# Side-chain swaps in a nanobody against a Calx-beta domain-containing protein

The target was a Calx-beta domain-containing protein from Gammaproteobacteria.

Target sequence: MSIAADQTNVDEGDTAGFTVSIDQEADEAVVVNFTYSGVAADGSDFTGVASVTIPAGSTTADLDITTINDGIYEGAESFTVSIDSVSGADATVDAANDSAAVTINDAQSAPVQARFVRR

Starting nanobody, numbered sequentially along the chain: QVQLQESGGGLVQAGGSLRLSCAASGSDISIYNMGWYRQAPGKEREFVAGIKHSGRTIYADSVKGRFTISRDNAKNTVYLQMNSLKPEDTAVYYCAVAVDVASPYPLDTPERYDYWGQGTQVTVSS

Backbone model:
Amino acid sequence: MSIAADQTNVDEGDTAGFTVSIDQEADEAVVVNFTYSGVAADGSDFTGVASVTIPAGSTTADLDITTINDGIYEGAESFTVSIDSVSGADATVDAANDSAAVTINDAQSAPVQARFVRR
Amino acid sequence: QVQLQESGGGLVQAGGSLRLSCAASGSDISIYNMGWYRQAPGKEREFVAGIKHSGRTIYADSVKGRFTISRDNAKNTVYLQMNSLKPEDTAVYYCAVAVDVASPYPLDTPERYDYWGQGTQVTVSS
Repeated sequence: MSIAADQTNVDEGDTAGFTVSIDQEADEAVVVNFTYSGVAADGSDFTGVASVTIPAGSTTADLDITTINDGIYEGAESFTVSIDSVSGADATVDAANDSAAVTINDAQSAPVQARFVRR
Repeated sequence: QVQLQESGGGLVQAGGSLRLSCAASGSDISIYNMGWYRQAPGKEREFVAGIKHSGRTIYADSVKGRFTISRDNAKNTVYLQMNSLKPEDTAVYYCAVAVDVASPYPLDTPERYDYWGQGTQVTVSS
């Protein structure tokens, strides 16, 4: 059981996509539960998703995390999605690939202090 | 082994459109992730667009809103619709396929992809 980010960076307001995978199809659906960490905060900078399901007979599921564009310059912030638990089949988490990170880039430009020397 | 052949490149005026095709042979691409990359002279190869086997799409910031990746699994073919072309879009465009669905690499990194096409030239004149 593993998770990988689809892109390393997304703009705020865009979807941060991840792929959750198992090596072999399971006879039953596999429910994957997540935890979130990092400088970007669940509820403020993105809307966390508690779980996704890999359907019986499939090897992957998409995890889509909506990022929030609140119109405020915050700089680039990242978050990490970690596999917390798995249920519905006898699947083990790959400890080397049990988390993935995405950087949320600010959709607003940094505030610019214009310093013009009049000529 | 998967063999990829790009087509549809050519010369177009700025603001114009082209559709690139990537025909695959040797394997059914419906279960694989696909990507488009480009390389301008003297520059590194850069990610343009990707499509997951699920049908989800991702785009580089420089092409969002202008380019659309799609696939036709019945024809074993991936497309890149390029609209509102700019001179900076001038490059050789490469199609790529990722045959391993379980990978630590993101779809916007070249290491994710196992097989590459030969490329098709796109030239956008001002």

All structures and outcomes here were computed, and no affinity was measured.

## 1. V101I/A102R/P104M

The predicted outcome of V101I/A102R/P104M for engagement of the target was an improvement on the starting design. All three swaps lay in the binder's CDR3. Ile101 rested against target Thr60, as valine had. Where Ala102 had only grazed target Ser21, the longer Arg102 lay against Ser21 and Thr59 and hydrogen-bonded to the backbone of Asp23. Met104 settled on target Asn97, which proline had scarcely reached.

Binder Pro106 and Asp108 lost their contacts with target Thr8. The longer side chains probably more than compensated, although no single swap could be credited. This variant became the reference, the best design so far and the basis for the next step.

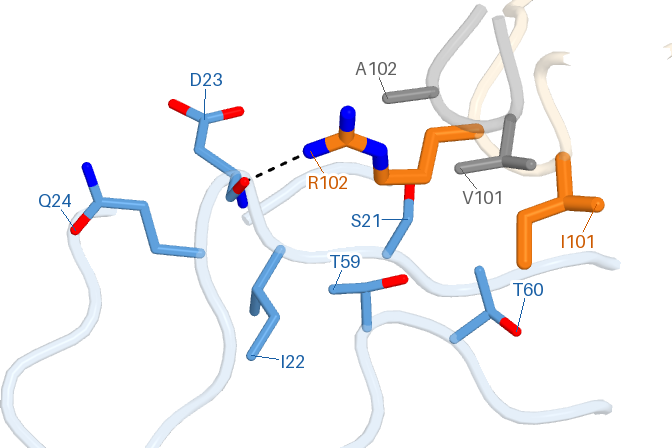
A102R and V101I near target Ser21, Asp23, Thr59 and Thr60, with old side chains in gray, new ones in orange and target residues in blue. Each close-up shows one of several predicted models, with close polar atoms joined by dashes; the description keeps to bonds found in a majority of the models.

## 2. S54D/L107A/D108N

Under S54D/L107A/D108N, interaction with the target was predicted to be strongly disfavoured. The variant could not be placed reliably, so only the old contacts offered clues. Ser54 in CDR2 had hydrogen-bonded to target Asp62, and an aspartate there would bring two negative charges together. In CDR3, Leu107 had leaned on target Asp6 and shared a backbone hydrogen bond with it, while Asp108 had lain against target Gln7. Repulsion and reduced packing were both plausible causes, and the reference was kept.

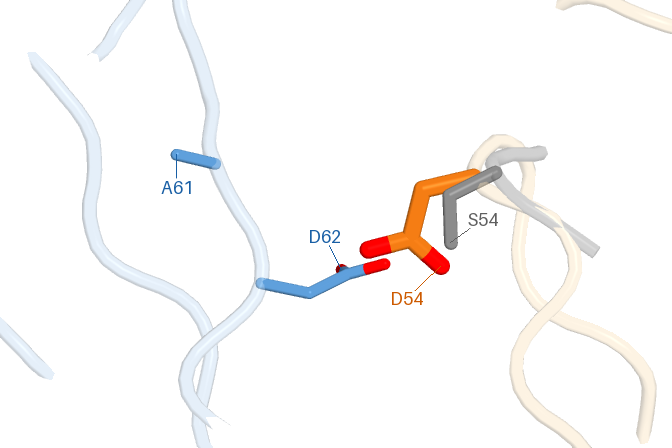
S54D, laid onto the reference pose, beside target Ala61 and Asp62.

## 3. S54F/L107F/D108G

Judged against the reference, the predicted hold of S54F/L107F/D108G on the target was far looser. No dependable binding geometry emerged. Phenylalanine at binder position 54 lacked the hydroxyl that had bonded to target Asp62, and glycine at 108 removed the side chain that had met target Gln7. Position 107, beside target Asp6, became bulkier. The three effects could not be separated in this step, and none of the swaps was carried forward.

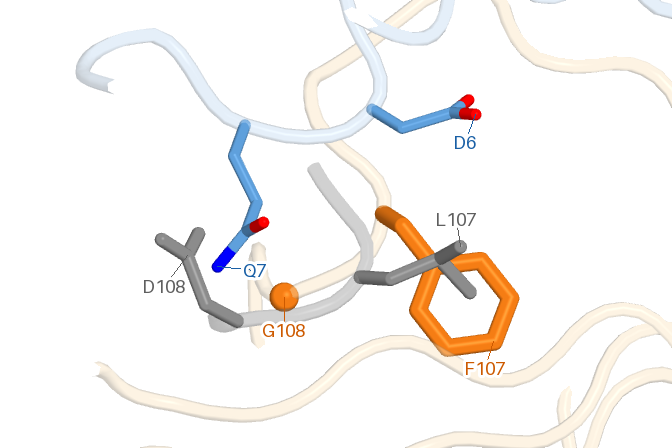
L107F and D108G near target Asp6 and Gln7.

## 4. L107F

All told, the L107F variant was predicted to bind the target more strongly. Like leucine, Phe107 lay against target Asp6 and formed a backbone-to-backbone hydrogen bond with it. The contacts therefore did not explain the gain, although the broad nonpolar ring may have covered this target loop better. The result also suggested that the loss in step 3 involved S54F, D108G or both. This variant became the reference.

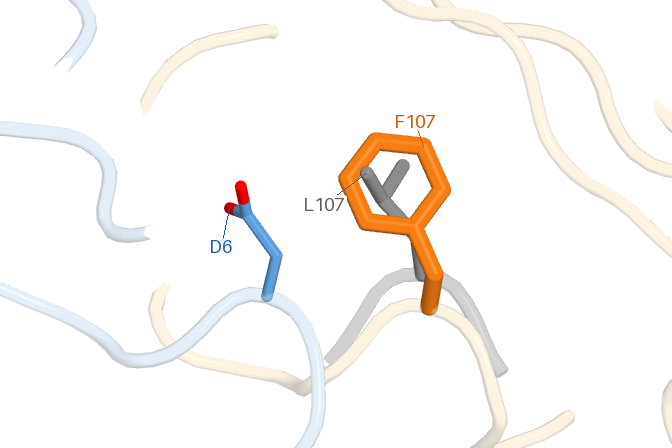
L107F beside target Asp6.

## 5. I101P/M104Y/F107T

Once I101P/M104Y/F107T was introduced, the modelled interaction weakened sharply. The swaps replaced three CDR3 residues that had packed against the target: Ile101 at Thr60, Met104 at Ala4 and Asn97, and Phe107 at Asp6. Their replacements could not be examined because the complex was too uncertain. Proline may have constrained the loop, tyrosine may have fitted poorly where flexible methionine had lain, and threonine offered much less nonpolar surface than phenylalanine. The reference stood.

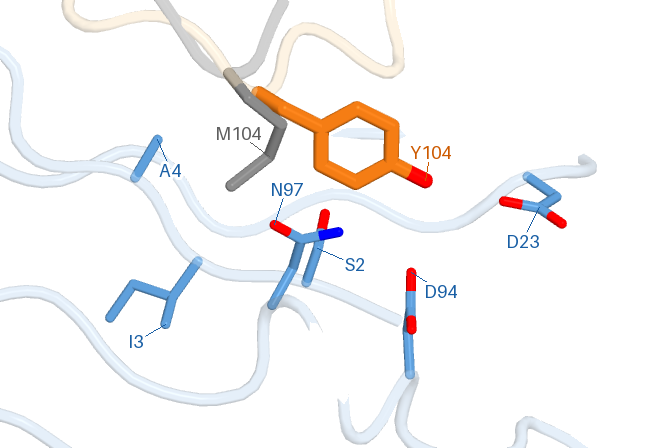
M104Y near target Ser2, Ile3, Ala4 and Asn97.

## 6. R56Y

R56Y gave a much worse predicted binder. Arg56 in CDR2 had lain against target Asp62 and Asp64 and formed salt bridges with both, whereas the tyrosine variant had no credible pose. The swap removed a positive charge and put a bulky aromatic ring beside two carboxylates. The ring may have suited this acidic patch poorly, and the result did not establish that the charge itself was required. The swap was discarded.

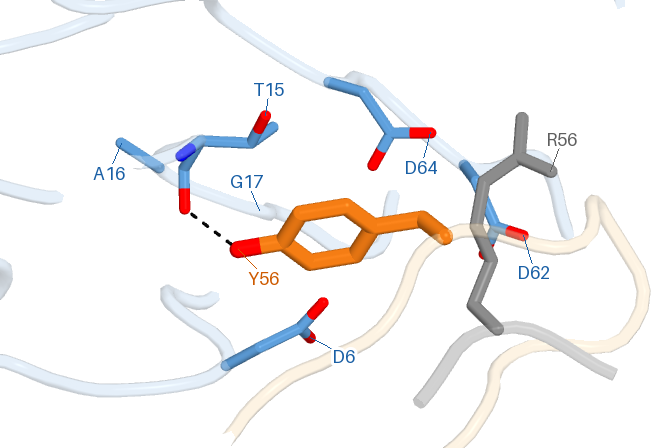
R56Y near target Asp6, Asp62 and Asp64.

## 7. Y59I

The predicted outcome of Y59I for engagement of the target was essentially no change. Binder Tyr59, in CDR2, had hydrogen-bonded to target Gln7 through its backbone, and isoleucine kept that bond, which probably explained the tolerance. Nearby, binder Arg56 lost its packing and salt bridge with target Asp62, and binder Ile58 lost its packing on target Asp6, at no evident net cost. The reference retained Tyr59.

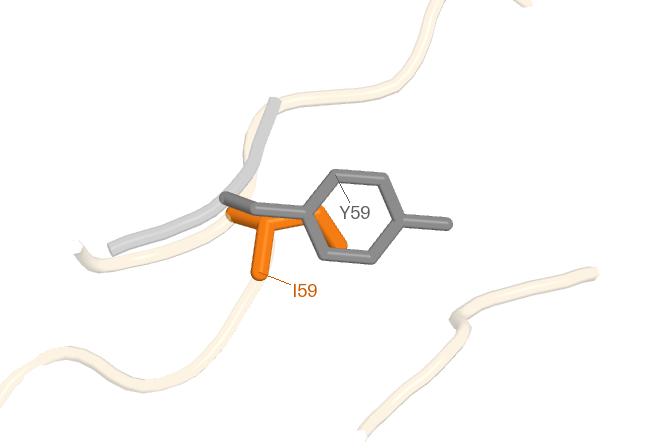
Y59I, with no target residue close enough to be drawn.

## 8. I101P/M104P/F107Q

Under I101P/M104P/F107Q, interaction with the target was expected to be heavily disfavoured. As in step 5, the binder residues that met target Thr60, Ala4, Asn97 and Asp6 were replaced together, and no trustworthy complex resulted. Proline at 104 had been compatible with a pose in the starting design. Suspicion therefore fell more on a stiffened backbone at 101 or on polar glutamine at 107, although neither was isolated. The reference was unchanged.

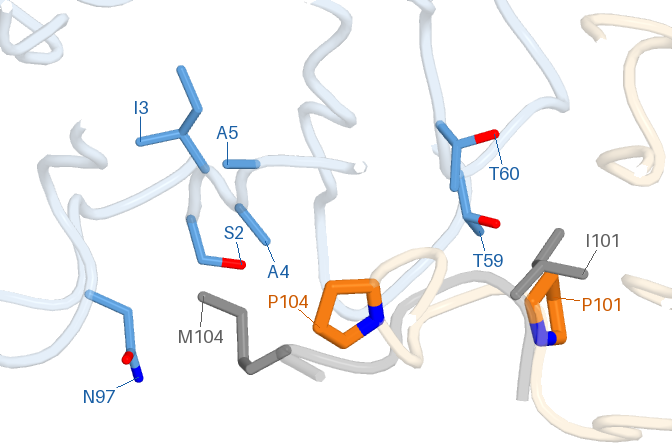
M104P and I101P, laid onto the reference pose, near target Ala4, Thr59, Thr60 and Asn97.

## 9. K52R/R56Q/R102H

Compared with the reference, K52R/R56Q/R102H had a much looser predicted hold on the target. Its position on the target was unresolved. Lys52 in CDR2 had formed salt bridges with target Asp6 and Asp62 and hydrogen bonds to Thr19 and the Phe18 backbone. Arginine kept the charge, but its wider, flat end may not have fitted that arrangement.

Glutamine at binder position 56 could not form salt bridges with target Asp62 and Asp64. Histidine at 102 was probably too short to reach the backbone of target Ile22 and Asp23 as arginine had. Any of these changes could have contributed, and none was kept.

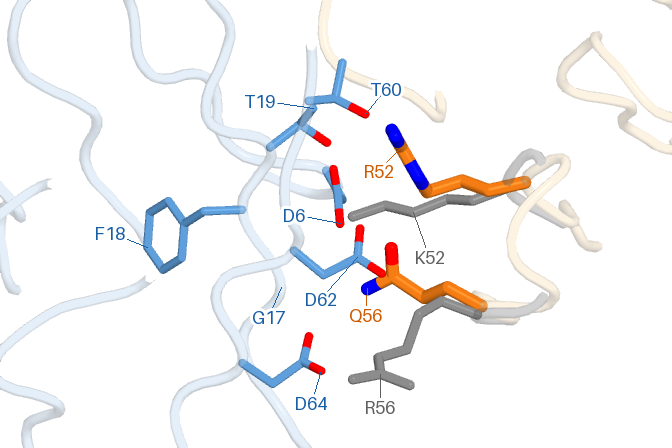
K52R and R56Q, laid onto the reference pose, near target Asp6, Phe18, Thr19, Asp62 and Asp64.

## 10. F107H

Overall, the F107H variant was predicted to bind the target far more weakly. His107 kept both the backbone hydrogen bond and the packing with target Asp6, and binder Asp108 gained contact with target Gln7. However, binder Lys52 lost its bond to the target's Phe18 backbone, while binder Lys64 and Met104 no longer packed against target Asp14 and Ala4, respectively. The smaller, more polar ring may have seated the whole binder less well. Phe107 remained in the reference.

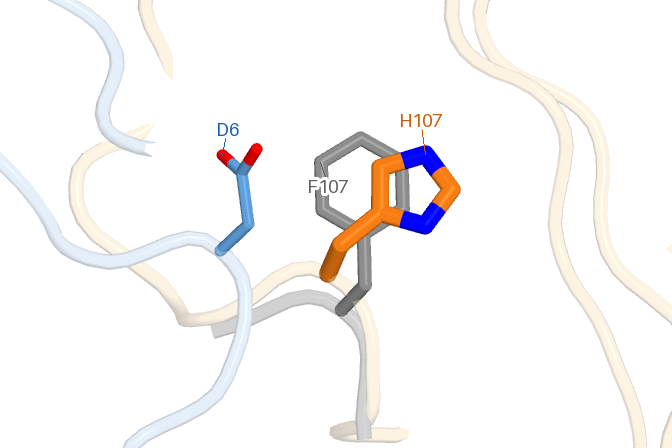
F107H beside target Asp6.

## 11. N33D/R56P/V99E

With N33D/R56P/V99E introduced, the predicted interaction strengthened. Binder positions 33 in CDR1 and 99 in CDR3 made no persistent target contact before or after. Pro56 still lay against target Asp62 but gave up both of arginine's salt bridges and its packing on Asp64. Binder His53 gained packing on target Thr60.

The salt bridges were thus dispensable in this combination. Compact proline may have steadied CDR2 without the bulk that tyrosine brought in step 6, or the new acidic residues may have acted indirectly. All three swaps passed together into the new reference.

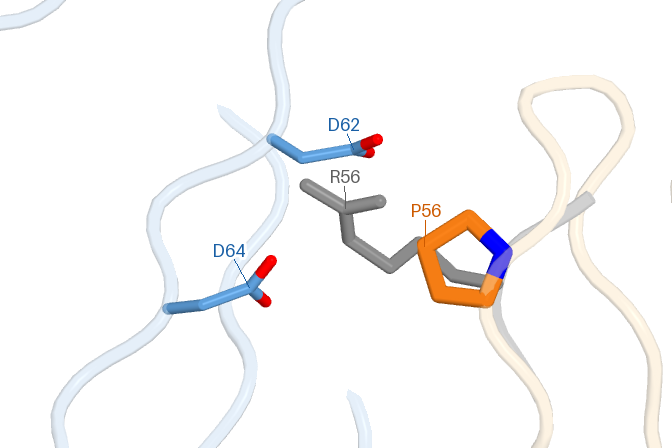
R56P near target Asp62 and Asp64.

## 12. F107V

F107V produced a worse predicted binder. Val107 preserved the backbone hydrogen bond and packing with target Asp6, and binder Asp108 picked up contact with target Gln7, so no lost contact accounted for the decline. Together with the leucine and histidine variants, the result suggested that both size and nonpolar character mattered here. The reference kept phenylalanine.

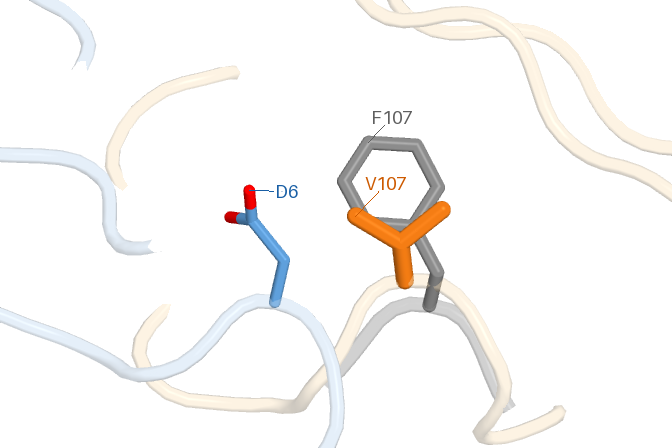
F107V beside target Asp6.

## 13. S54N/S103Y/P106S

The predicted outcome of S54N/S103Y/P106S for engagement of the target was a large loss. The model found no convincing placement. Asparagine at binder position 54 could still donate a hydrogen bond, but perhaps not with the geometry that target Asp62 required. In CDR3, Ser103 had only brushed target Ala4, and Pro106 had skimmed the stretch from Ala5 to Thr8. Tyrosine may have crowded the first site, and removing proline may have loosened the loop next to Phe107. The swaps were dropped.

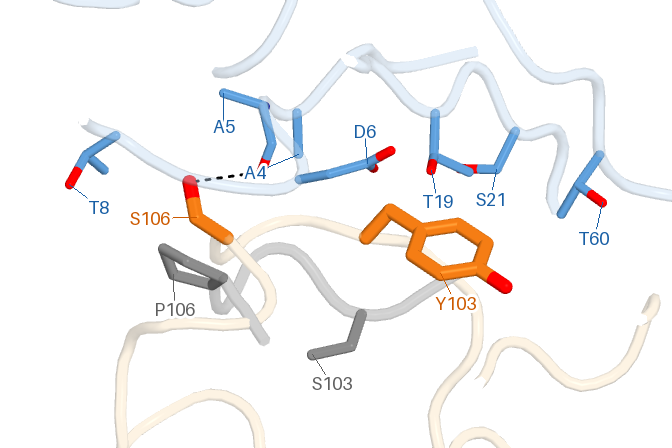
S103Y and P106S near target Ala4, Ala5, Asp6 and Thr8.

## 14. R102S/M104P/E111D

Under R102S/M104P/E111D, interaction with the target was computed to be disfavoured. Ser102 hydrogen-bonded to target Ser21 but lost arginine's packing on Ser21 and Asp23 and its bond to the Asp23 backbone. Pro104 only grazed target Ala4, whereas methionine had lain against both Ala4 and Asn97. Position 111, also in CDR3, had no lasting target contact with either side chain. Shorter reach at 102 and 104 was the likeliest explanation, consistent with step 1, and the reference stood.

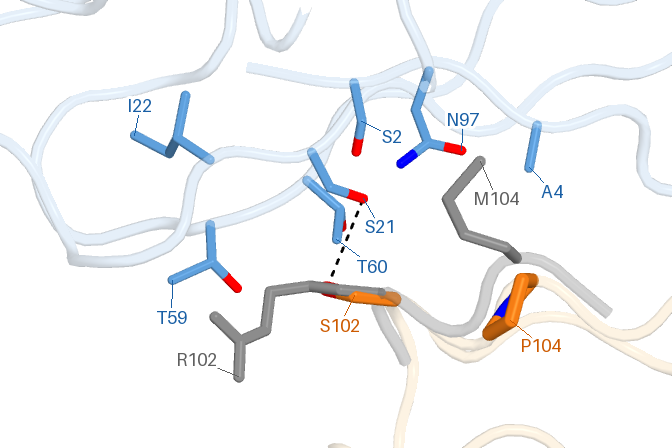
R102S and M104P near target Ala4, Ser21, Ile22 and Asn97.

## 15. I58V

Judged against the reference, the predicted hold of I58V on the target was neither appreciably firmer nor looser. Val58 in CDR2 rested on target Gln7 as isoleucine had, so the extra carbon apparently contributed little. The reference retained Ile58.

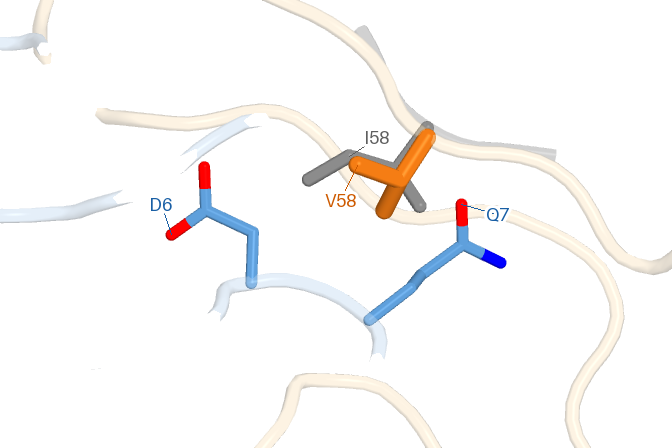
I58V near target Asp6 and Gln7.

## Final design and target preferences

The best design came from step 11 and carried N33D/R56P/V99E/V101I/A102R/P104M/L107F. It was predicted to bind far better than the starting nanobody, and its interface was modelled with confidence.

Final sequence: QVQLQESGGGLVQAGGSLRLSCAASGSDISIYDMGWYRQAPGKEREFVAGIKHSGPTIYADSVKGRFTISRDNAKNTVYLQMNSLKPEDTAVYYCAVAEDIRSMYPFDTPERYDYWGQGTQVTVSS

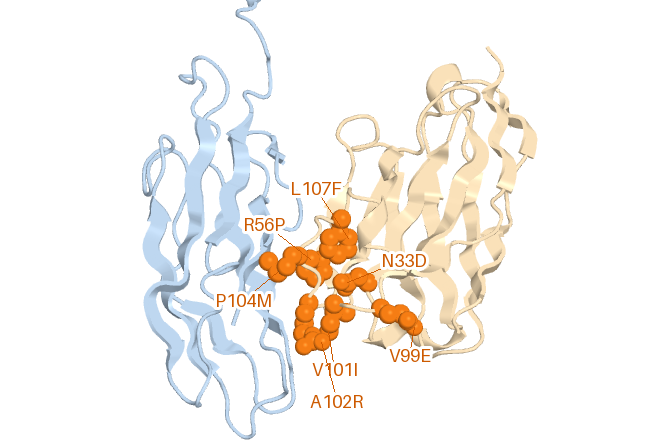
The whole final complex, with the target in pale blue, the binder in pale orange and side chains that differ from the start as orange spheres.

The predictions favoured a binder whose CDR2 met the target's acidic and polar groups with well-fitted partners. Binder Lys52 bridged target Asp6 and Asp62, His53 bonded to Thr60, and the small hydroxyl side chain of Ser54 bonded to Asp62. Every variant that replaced Lys52 or Ser54 fared much worse, though always alongside other swaps. Position 56 accepted arginine or, with Asp33 and Glu99, proline. Positions 58 and 59, at target Gln7, tolerated smaller aliphatic residues. In the framework, Lys64 paired with target Asp14, while Asp61 remained near the like-charged target Asp11.

In CDR3, the clearest predicted preference was for a large nonpolar ring at 107, against target Asp6. Also favoured, as a group, were a branched aliphatic residue at 101 on target Thr60, a long hydrogen-bond donor at 102 reaching the Asp23 backbone, and a flexible nonpolar chain at 104 across Ala4 and Asn97. The predictions argued against tyrosine at 56 and smaller or polar residues at 107 and, less directly, against proline at 101 or shortening 102 and 104 together.